User: The target is a DUF2218 domain-containing protein from Alphaproteobacteria.

Target sequence: MAEPVSTTVTIATEHGSRYLQQLAKHWAHKFATEFDPTHASIVNDEGKGVELDASASQLSIRAFAADAETLAPWRQVVEDHIARFAFREELTFDWTA

Starting minibinder sequence: SMEGYSPEKRRAVEEALRRGERLARQLMAEARRRGASPEVLRKLQEELDKGMRKLRRILEEGPELSEAEIEELVDIFHEEMSDYLNELLAAQ

Predicted structure:
């Protein structure tokens, strides 16, 4: 019985609210989603998902999945989507765990 | 590159890039109508050019996207640039 796994990143950006809402809207037809201007929860029925929290100066992202084999490609999918949305800045992702 | 795309996908990418260009021209026209200064017009044009280059790179050089994903990306481009225009006008 494997424990869920996750990895996190915090990005300096003034546009995190926009990115999290765009991501939640993007995946609303594939995932169970809930969001407001400062928080998004995006998760499927297999425990794969992402939680995002925005302040005026930061976007915090936690990607999670049932196991590490699923998490690694999922984290990259999450990163790639956010990077695509960032038309006005370059984002750097230093995922910690 | 688009070499592995079906003819339908190639057409969708080309249409998306044309739509992005039309939206960019429409935003410049809107900026002029709203009294944008020469500096605001210059800044907006620079960001639009950068955004169009990024859009083209994603659609032509990145992983193949579905037609729905392509349309969404153009919509995001437009929203981001519209917001930028509003920010620039508020600050002028």
């Amino acid at each position: 019985m494997a424990e869920p796994v996750s990895t996190t990143v915090t990005i300096a950006t003034e546009h995190g609210s926009r990115y999290l809402q765009q991501l939640a809207k993007h995946w609303a037809h594939k995932f169970a989603t809930e969001f407001d201007p400062t928080h998004a929860s995006i998760v499927n029925d297999e425990g794969k998902g992402v939680e995002l929290d925005a302040s005026a100066s930061q976007l915090s992202i936690r990607a999670f999945a049932a196991d590490a084999e699923t998490l690694a490609p999922w984290r990259q999918v999450v990163e790639d989507h956010i990077a695509r949305f960032a038309f006005r800045e370059e984002l750097t992702f230093d995922w910690t765990a | 590159s688009m070499e592995g795309y079906s003819p339908e996908k190639r057409r969708a990418v080309e249409e998306a890039l044309r739509r992005g260009e039309r939206l960019a021209r429409q935003l410049m026209a809107e900026a002029r109508r709203r009294g944008a200064s020469p500096e605001v017009l210059r800044k907006l044009q620079e960001e639009l050019d950068k955004g169009m280059r990024k859009l083209r790179r994603i659609l032509e050089e990145g992983p193949e996207l579905s037609e729905a994903e392509i349309e969404e990306l153009v919509d995001i481009f437009h929203e981001e640039m519209s917001d930028y225009l509003n920010e620039l006008l508020a600050a002028q």

Reply: All structures and binding effects discussed here are computed predictions, not experimental measurements.

User: What does Gly51Val + Lys54Met do to the starting binder?

Reply: Computed binding goes down sharply. Both positions lie in the binder's second helix, where Gly51 grazes target Phe87, and Lys54 lies against that ring and hydrogen-bonds to the backbone of target Ala83 and Ala86. Methionine cannot donate those bonds, and valine may crowd the ring, but the mutant has no reliable pose to confirm either idea.

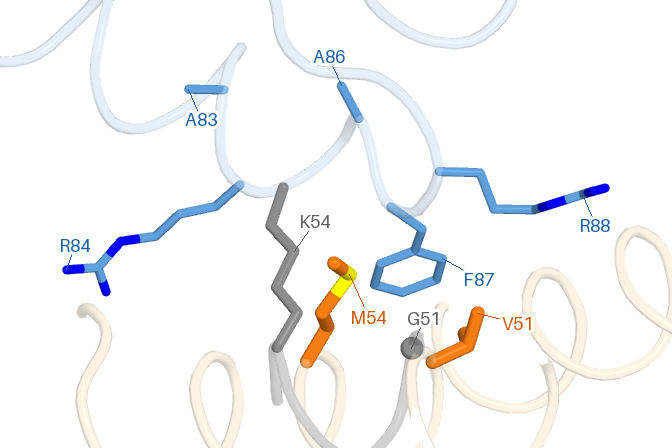
Gly51Val + Lys54Met near target Ala83, Ala86 and Phe87, with old side chains gray, new ones orange and target residues blue. Dashes in these pictures mark polar contacts in a single prediction; the text follows the consensus of the predictions, so the two can differ.

User: What about Ile76Thr + Tyr84Ser, in the third helix?

Reply: This mutant is far inferior by the score. Thr76 still meets target Phe85 and Phe87, and Ser84 still meets target Arg88, but these smaller, polar side chains probably bury less surface. Binder Glu80 also loses its hydrogen bond to target Gln22, and new contacts elsewhere do not compensate.

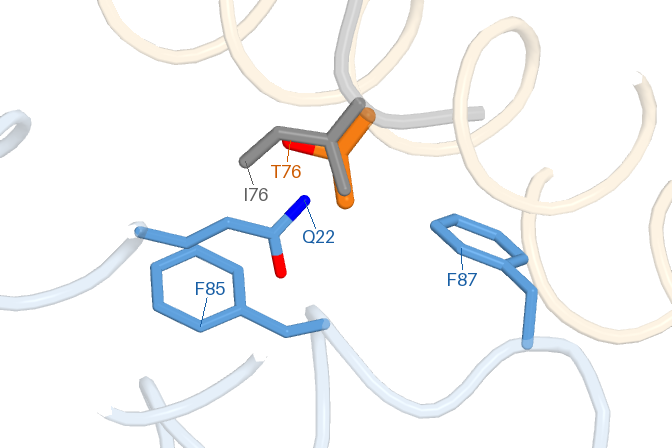
Ile76Thr with target Gln22, Phe85 and Phe87.

User: How does Glu47Asp + Glu72Leu fare?

Reply: It is predicted to bind much more weakly. In the third helix, Leu72 keeps glutamate's packing against target His26 but cannot make its hydrogen bond, a plausible cost. In the second, the shorter Asp47 gives up faint contact with target Phe87 and Arg88.

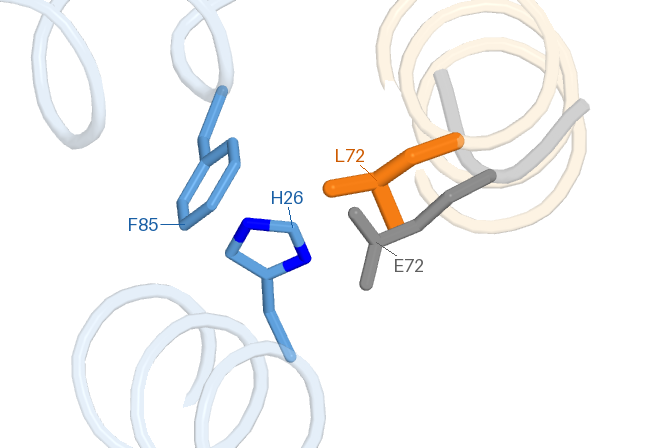
Glu72Leu with target His26 and Phe85.

User: And Glu80Gln + Tyr84Ile?

Reply: The pair is computed to be strongly unfavorable. Glu80, in the third helix, forms salt bridges with target Arg18 and Arg88 and a hydrogen bond with target Gln22. Neutral Gln80 retains only the packing on target Phe87, while Ile84 stays against target Arg88. Removing an acid between arginines looks costly, though the lost aromatic ring may matter too.

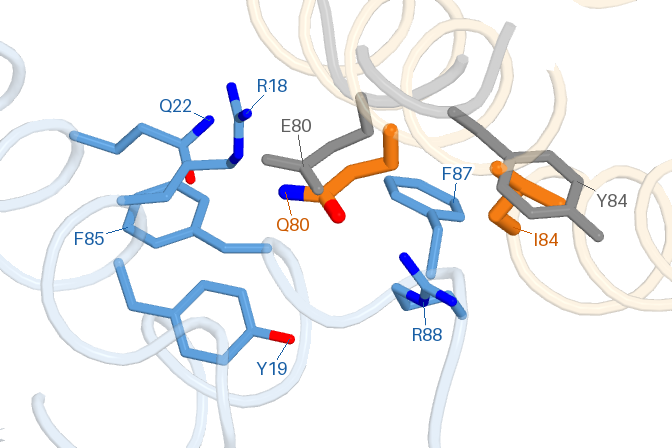
Glu80Gln + Tyr84Ile with target Arg18, Gln22, Phe87 and Arg88.

User: What happens with Glu47Met + Gly62Asn?

Reply: Computed binding goes up, and this mutant becomes the baseline. Met47 lays its flexible nonpolar chain against target Arg88, which glutamate only brushed. In the loop after the second helix, Asn62 hydrogen-bonds to target Arg84 where glycine had no lasting contact, and binder Glu64 gains a salt bridge to the same arginine. Either substitution could account for the gain.

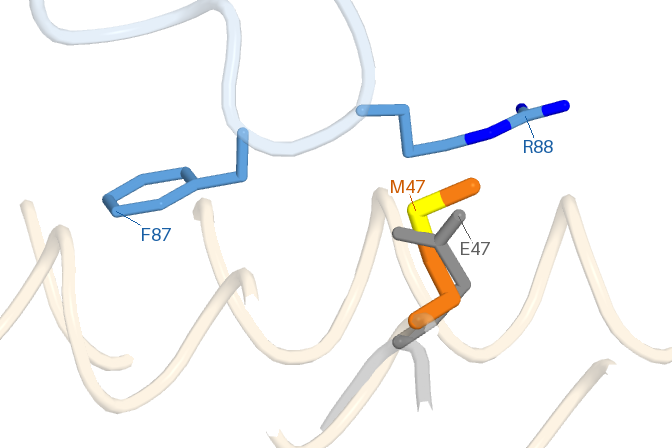
Glu47Met with target Phe87 and Arg88.

User: What does Glu69Val + Glu87Thr do on that baseline?

Reply: It is inferior by the score. Thr87, late in the third helix, lacks the charge for glutamate's salt bridge to target Arg88, and Val69 loses a glancing contact with target His26. Binder Asp83 picks up a bridge to target Arg88, but binder Glu64 loses its own to target Arg84.

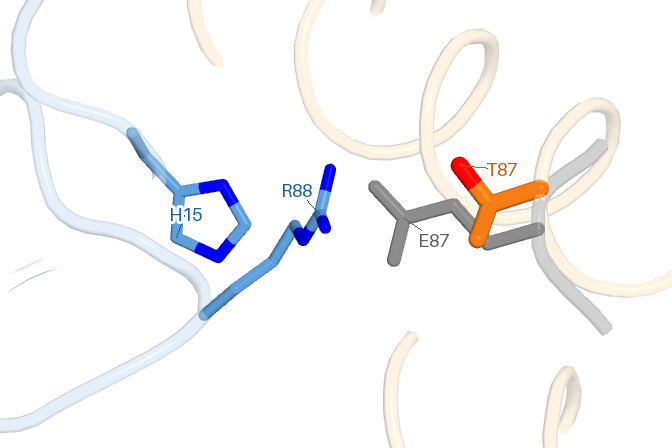
Glu87Thr with target His15 and Arg88.

User: How about Glu3Ala + Lys50Phe?

Reply: The mutant is predicted to bind more tightly and is carried forward as the baseline. Lys50, in the second helix, has no stable partner, whereas Phe50 rests against target Phe87, Arg88 and Glu89. Binder Lys54 adds a hydrogen bond to the backbone of target Glu89, and binder Arg57 pairs with target Glu90. Position 3, near the N-terminus, makes no steady contact either way, so the ring covering the target's loop is the likelier cause, though it is not tested alone.

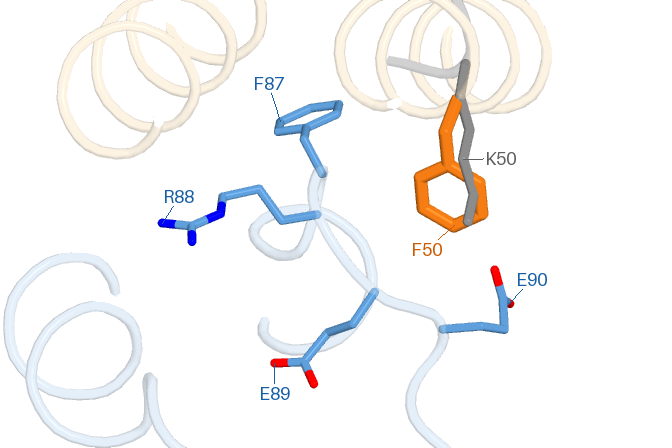
Lys50Phe with target Phe87, Arg88, Glu89 and Glu90.

User: What is the effect of Glu69Arg + Asp83Glu?

Reply: Computed binding drops steeply. Arg69 reaches target His26 more fully than glutamate does, but farther along the third helix, Glu83 fails to keep aspartate's salt bridge to target Arg18. Binder Glu80 takes up that arginine and loses a hydrogen bond to the backbone of target Phe87. Keeping the charge at 83 evidently need not preserve the geometry.

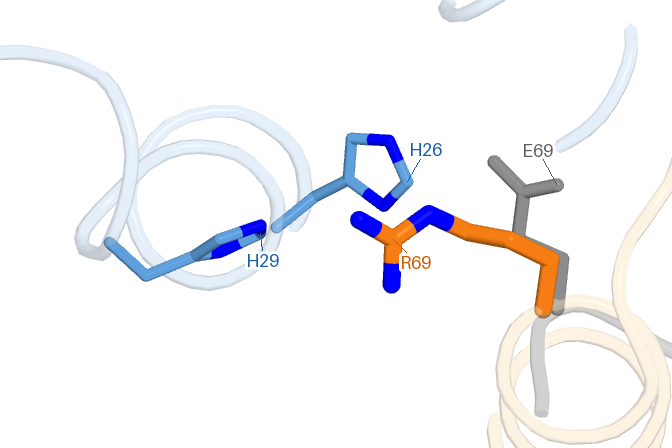
Glu69Arg with target His26 and His29.

User: And Leu65Glu + Met81Phe?

Reply: By the score, it is greatly inferior. Glu65, in the loop, forms a salt bridge with target Arg84, which leucine hardly reached, but binder Glu64 loses its bridge in exchange. Phe81, in the third helix, touches target Phe87 and Arg88 as methionine does, yet binder Glu80 comes away from target Phe87. The rigid ring may be displacing its neighbor.

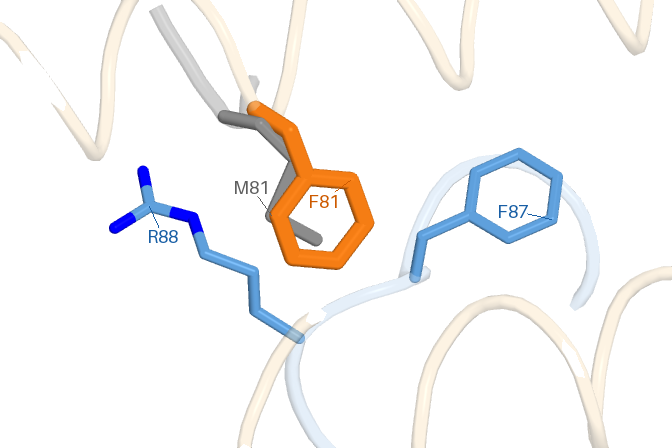
Met81Phe with target Phe87 and Arg88.

User: What does Glu72Lys + Ile76Val give?

Reply: Much weaker predicted binding. Lys72 loses both the hydrogen bond and the packing with target His26, and only skims target Gln22. Val76 stays on target Phe85 and Phe87 but leaves target Gln22. The charge reversal seems the more disruptive change, since valine preserves the aromatic contacts.

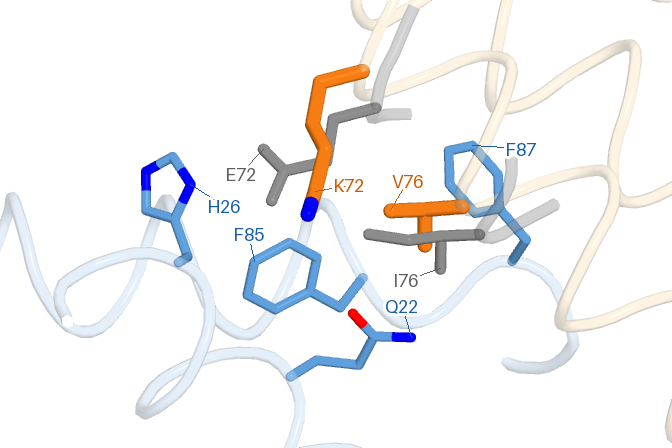
Glu72Lys + Ile76Val with target Gln22, His26, Phe85 and Phe87.

User: What about Met47Glu + Glu80Asn?

Reply: These substitutions are computed to be unfavorable. Restoring Glu47 gives up most of the packing on target Arg88. Asn80 keeps glutamate's packing and backbone hydrogen bond, though it brings no charge to the nearby arginines. Binder Asn62 and Glu64 also let go of target Arg84, so the loss is spread out.

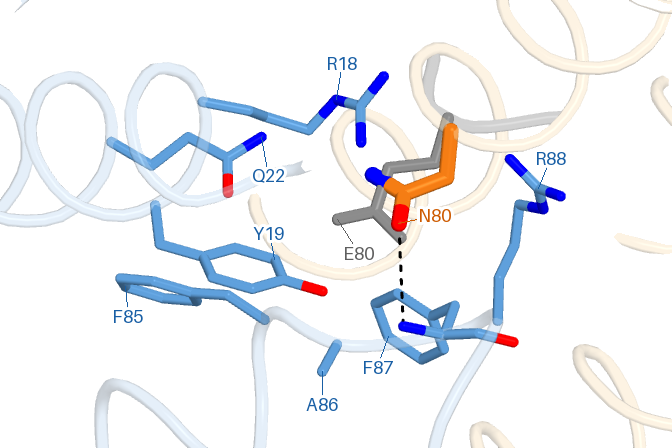
Glu80Asn with target Arg18, Phe87 and Arg88.

User: How does Asn62Arg + Leu73Met compare?

Reply: Computed binding goes down. Arg62 replaces a hydrogen bond to target Arg84 with a positive charge close to it, which should repel. Met73, in the third helix, keeps leucine's contacts with target Arg84 and Phe87, so the repulsion is the more apparent explanation.

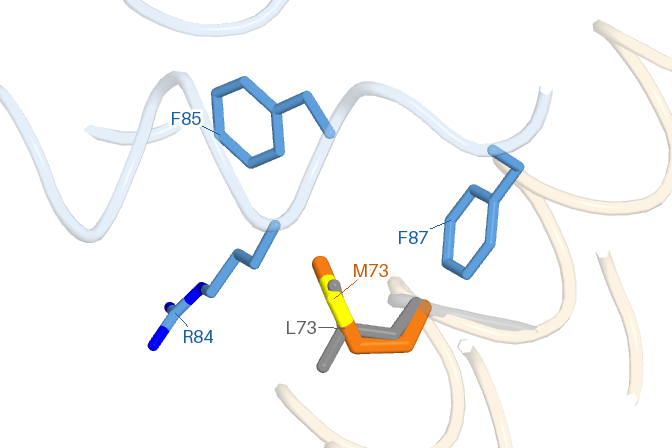
Leu73Met with target Arg84, Phe85 and Phe87.

User: And Phe50Thr + Glu64Asp?

Reply: This mutant is predicted to bind more weakly. Thr50 loses the ring's contacts with target Phe87, Arg88 and Glu89, and Asp64 drops the salt bridge to target Arg84. Binder Leu73 also loses its packing. Both new side chains are probably too short to reach their partners.

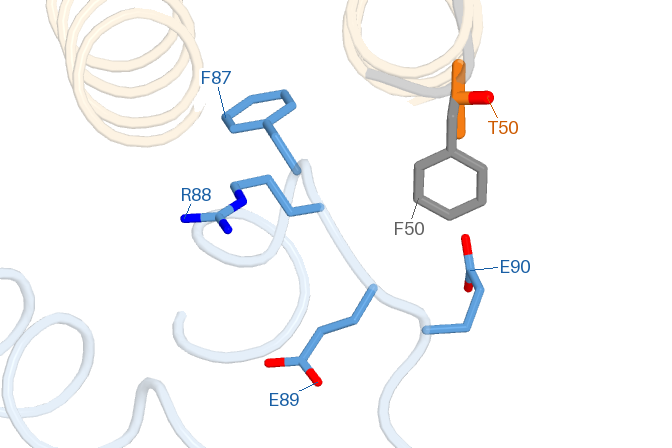
Phe50Thr with target Phe87, Arg88 and Glu89.

User: What comes of Arg57Trp + Glu64Val?

Reply: It scores as inferior to the baseline. Arg57, in the second helix, pairs with target Glu90, and Glu64 pairs with target Arg84. Neither nonpolar replacement finds a stable contact, suggesting that these positions need complementary charge more than hydrophobic surface.

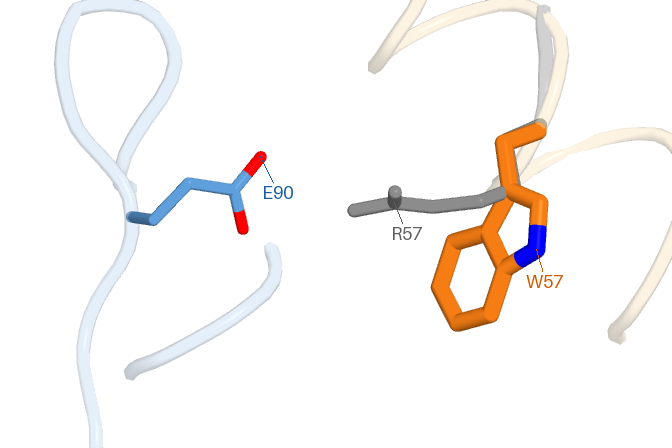
Arg57Trp with target Glu90.

User: What about Gly51Trp + Asn62Tyr?

Reply: The change is computed to be highly unfavorable. No dependable pose emerges, so the new contacts are unknown. Tyr62 replaces a hydrogen-bonding partner of target Arg84, and Trp51 adds great bulk beside target Phe87. The Val51 mutant also lacks a reliable pose, hinting that there is little room at 51, though neither substitution is tested alone.

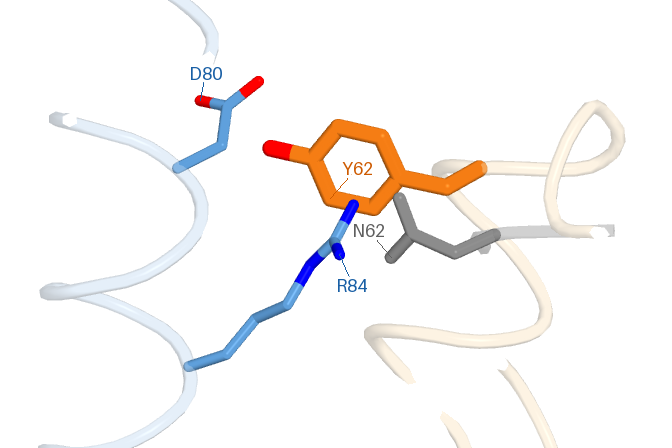
Asn62Tyr with target Asp80 and Arg84.

User: How does Ile58Pro + Glu72Gln do?

Reply: Predicted binding weakens. Pro58 keeps isoleucine's contact with target Arg84 but loses target Phe87. Proline may distort the second helix, which would explain why binder Lys54 loses its hydrogen bond to target Ala83. Gln72, despite resembling glutamate in shape, only brushes target His26.

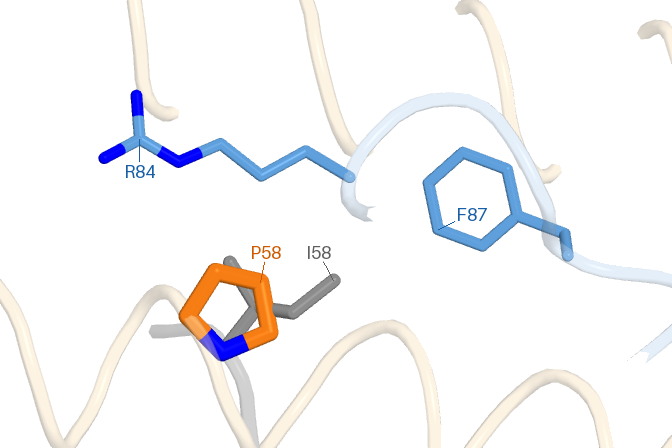
Ile58Pro with target Arg84 and Phe87.

User: And Leu55Met + Glu69Lys?

Reply: Computed binding falls a long way. Met55, in the second helix, stays on target Phe87 like leucine, and Lys69 even gains packing and a hydrogen bond with target His26. Those contacts do not explain the drop. The cost may lie elsewhere: binder Glu64 leaves target Arg84 and, as in the Arg69 mutant, binder Glu80 loses its bond to the backbone of target Phe87.

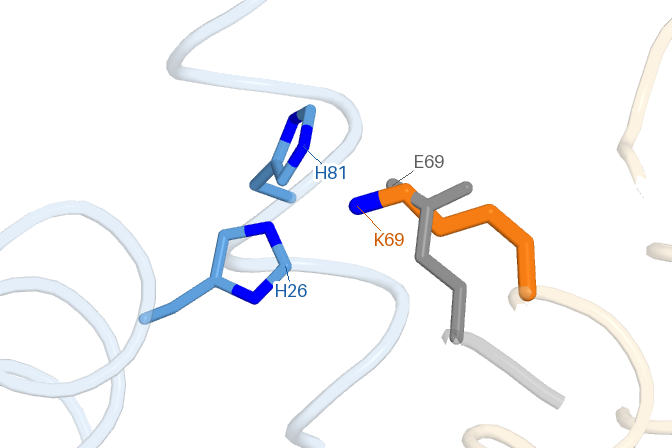
Glu69Lys with target His26 and His81.

User: What does Ile76Val + Glu79Leu do?

Reply: Computed binding is essentially unchanged, and the baseline stays. Here Val76 keeps isoleucine's contacts with target Gln22, Phe85 and Phe87. Leu79, also in the third helix, trades a marginal contact with target Gln22 for one with target Arg18. Valine thus appears tolerable, which points to Lys72 as the main problem in Glu72Lys + Ile76Val.

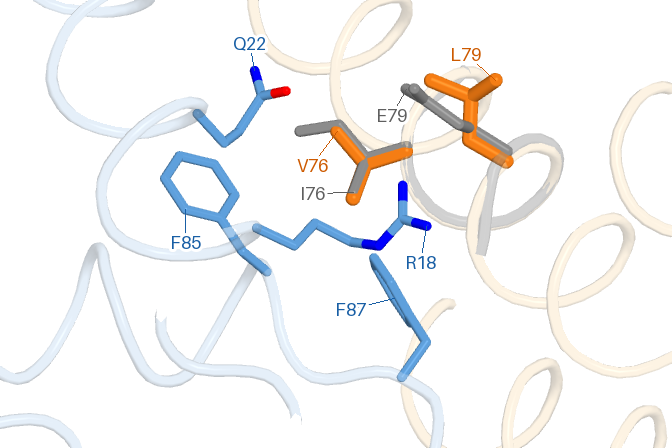
Ile76Val + Glu79Leu with target Arg18, Gln22, Phe85 and Phe87.

User: What about Lys54Gln + Phe77Leu?

Reply: It is predicted to bind far more weakly. Gln54 still touches target Phe87 but loses lysine's hydrogen bonds to the backbone of target Ala83, Ala86 and Glu89, probably lacking the reach and charged tip for those carbonyls. Leu77, in the third helix, remains on target Phe87 with a smaller, nonaromatic surface, and binder Glu80 slips off that residue.

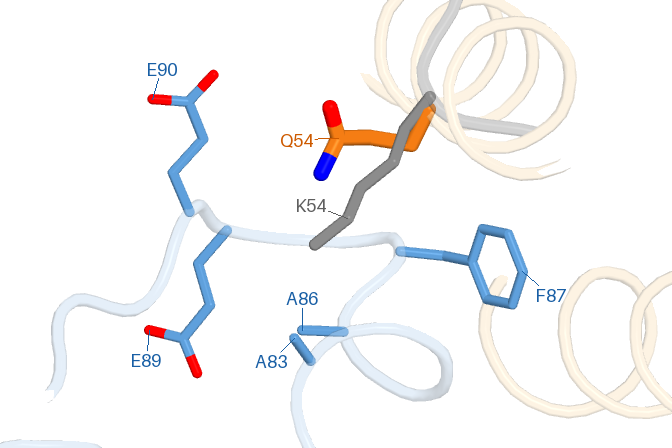
Lys54Gln with target Ala83, Ala86, Phe87 and Glu89.

User: Which design is best overall?

Reply: The baseline carrying Glu3Ala + Glu47Met + Lys50Phe + Gly62Asn. It is far superior to the starting binder by the score, and its interface is predicted with confidence.

Final sequence: SMAGYSPEKRRAVEEALRRGERLARQLMAEARRRGASPEVLRKLQEMLDFGMRKLRRILEENPELSEAEIEELVDIFHEEMSDYLNELLAAQ

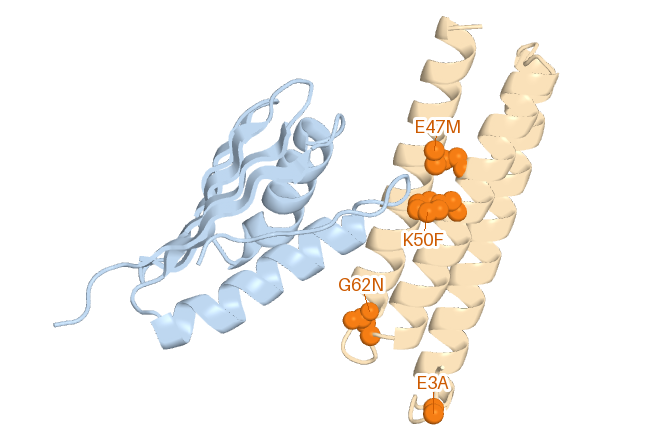
The final complex, with the target pale blue, the binder pale orange and side chains that differ from the start as orange spheres.

User: What does this target want from a binder?

Reply: The predictions favor a nonpolar cradle for target Phe87, built from binder Phe50, Leu55, Ile58, Leu73, Ile76, Phe77 and Met81, with valine apparently acceptable at 76. Binder Met47 and Tyr84 extend the packing over target Arg88, and Lys54 anchors the neighboring target backbone.

Around that core, they favor matched polar partners: binder Asn62 and Glu64 for target Arg84, Glu72 for target His26, Asp83 for target Arg18, Glu87 for target Arg88, and Arg57 for target Glu90. Binder Glu80 belongs between target Arg18 and Arg88, bonded to the backbone of target Phe87.

Because substitutions come in pairs, individual preferences are inferences. On the binder, the predictions argue against bulk at 51, proline at 58, positive charge at 62, 69 or 72, small polar residues at 50, 76 or 84, and replacing Lys54 or the acids that face the target's arginines.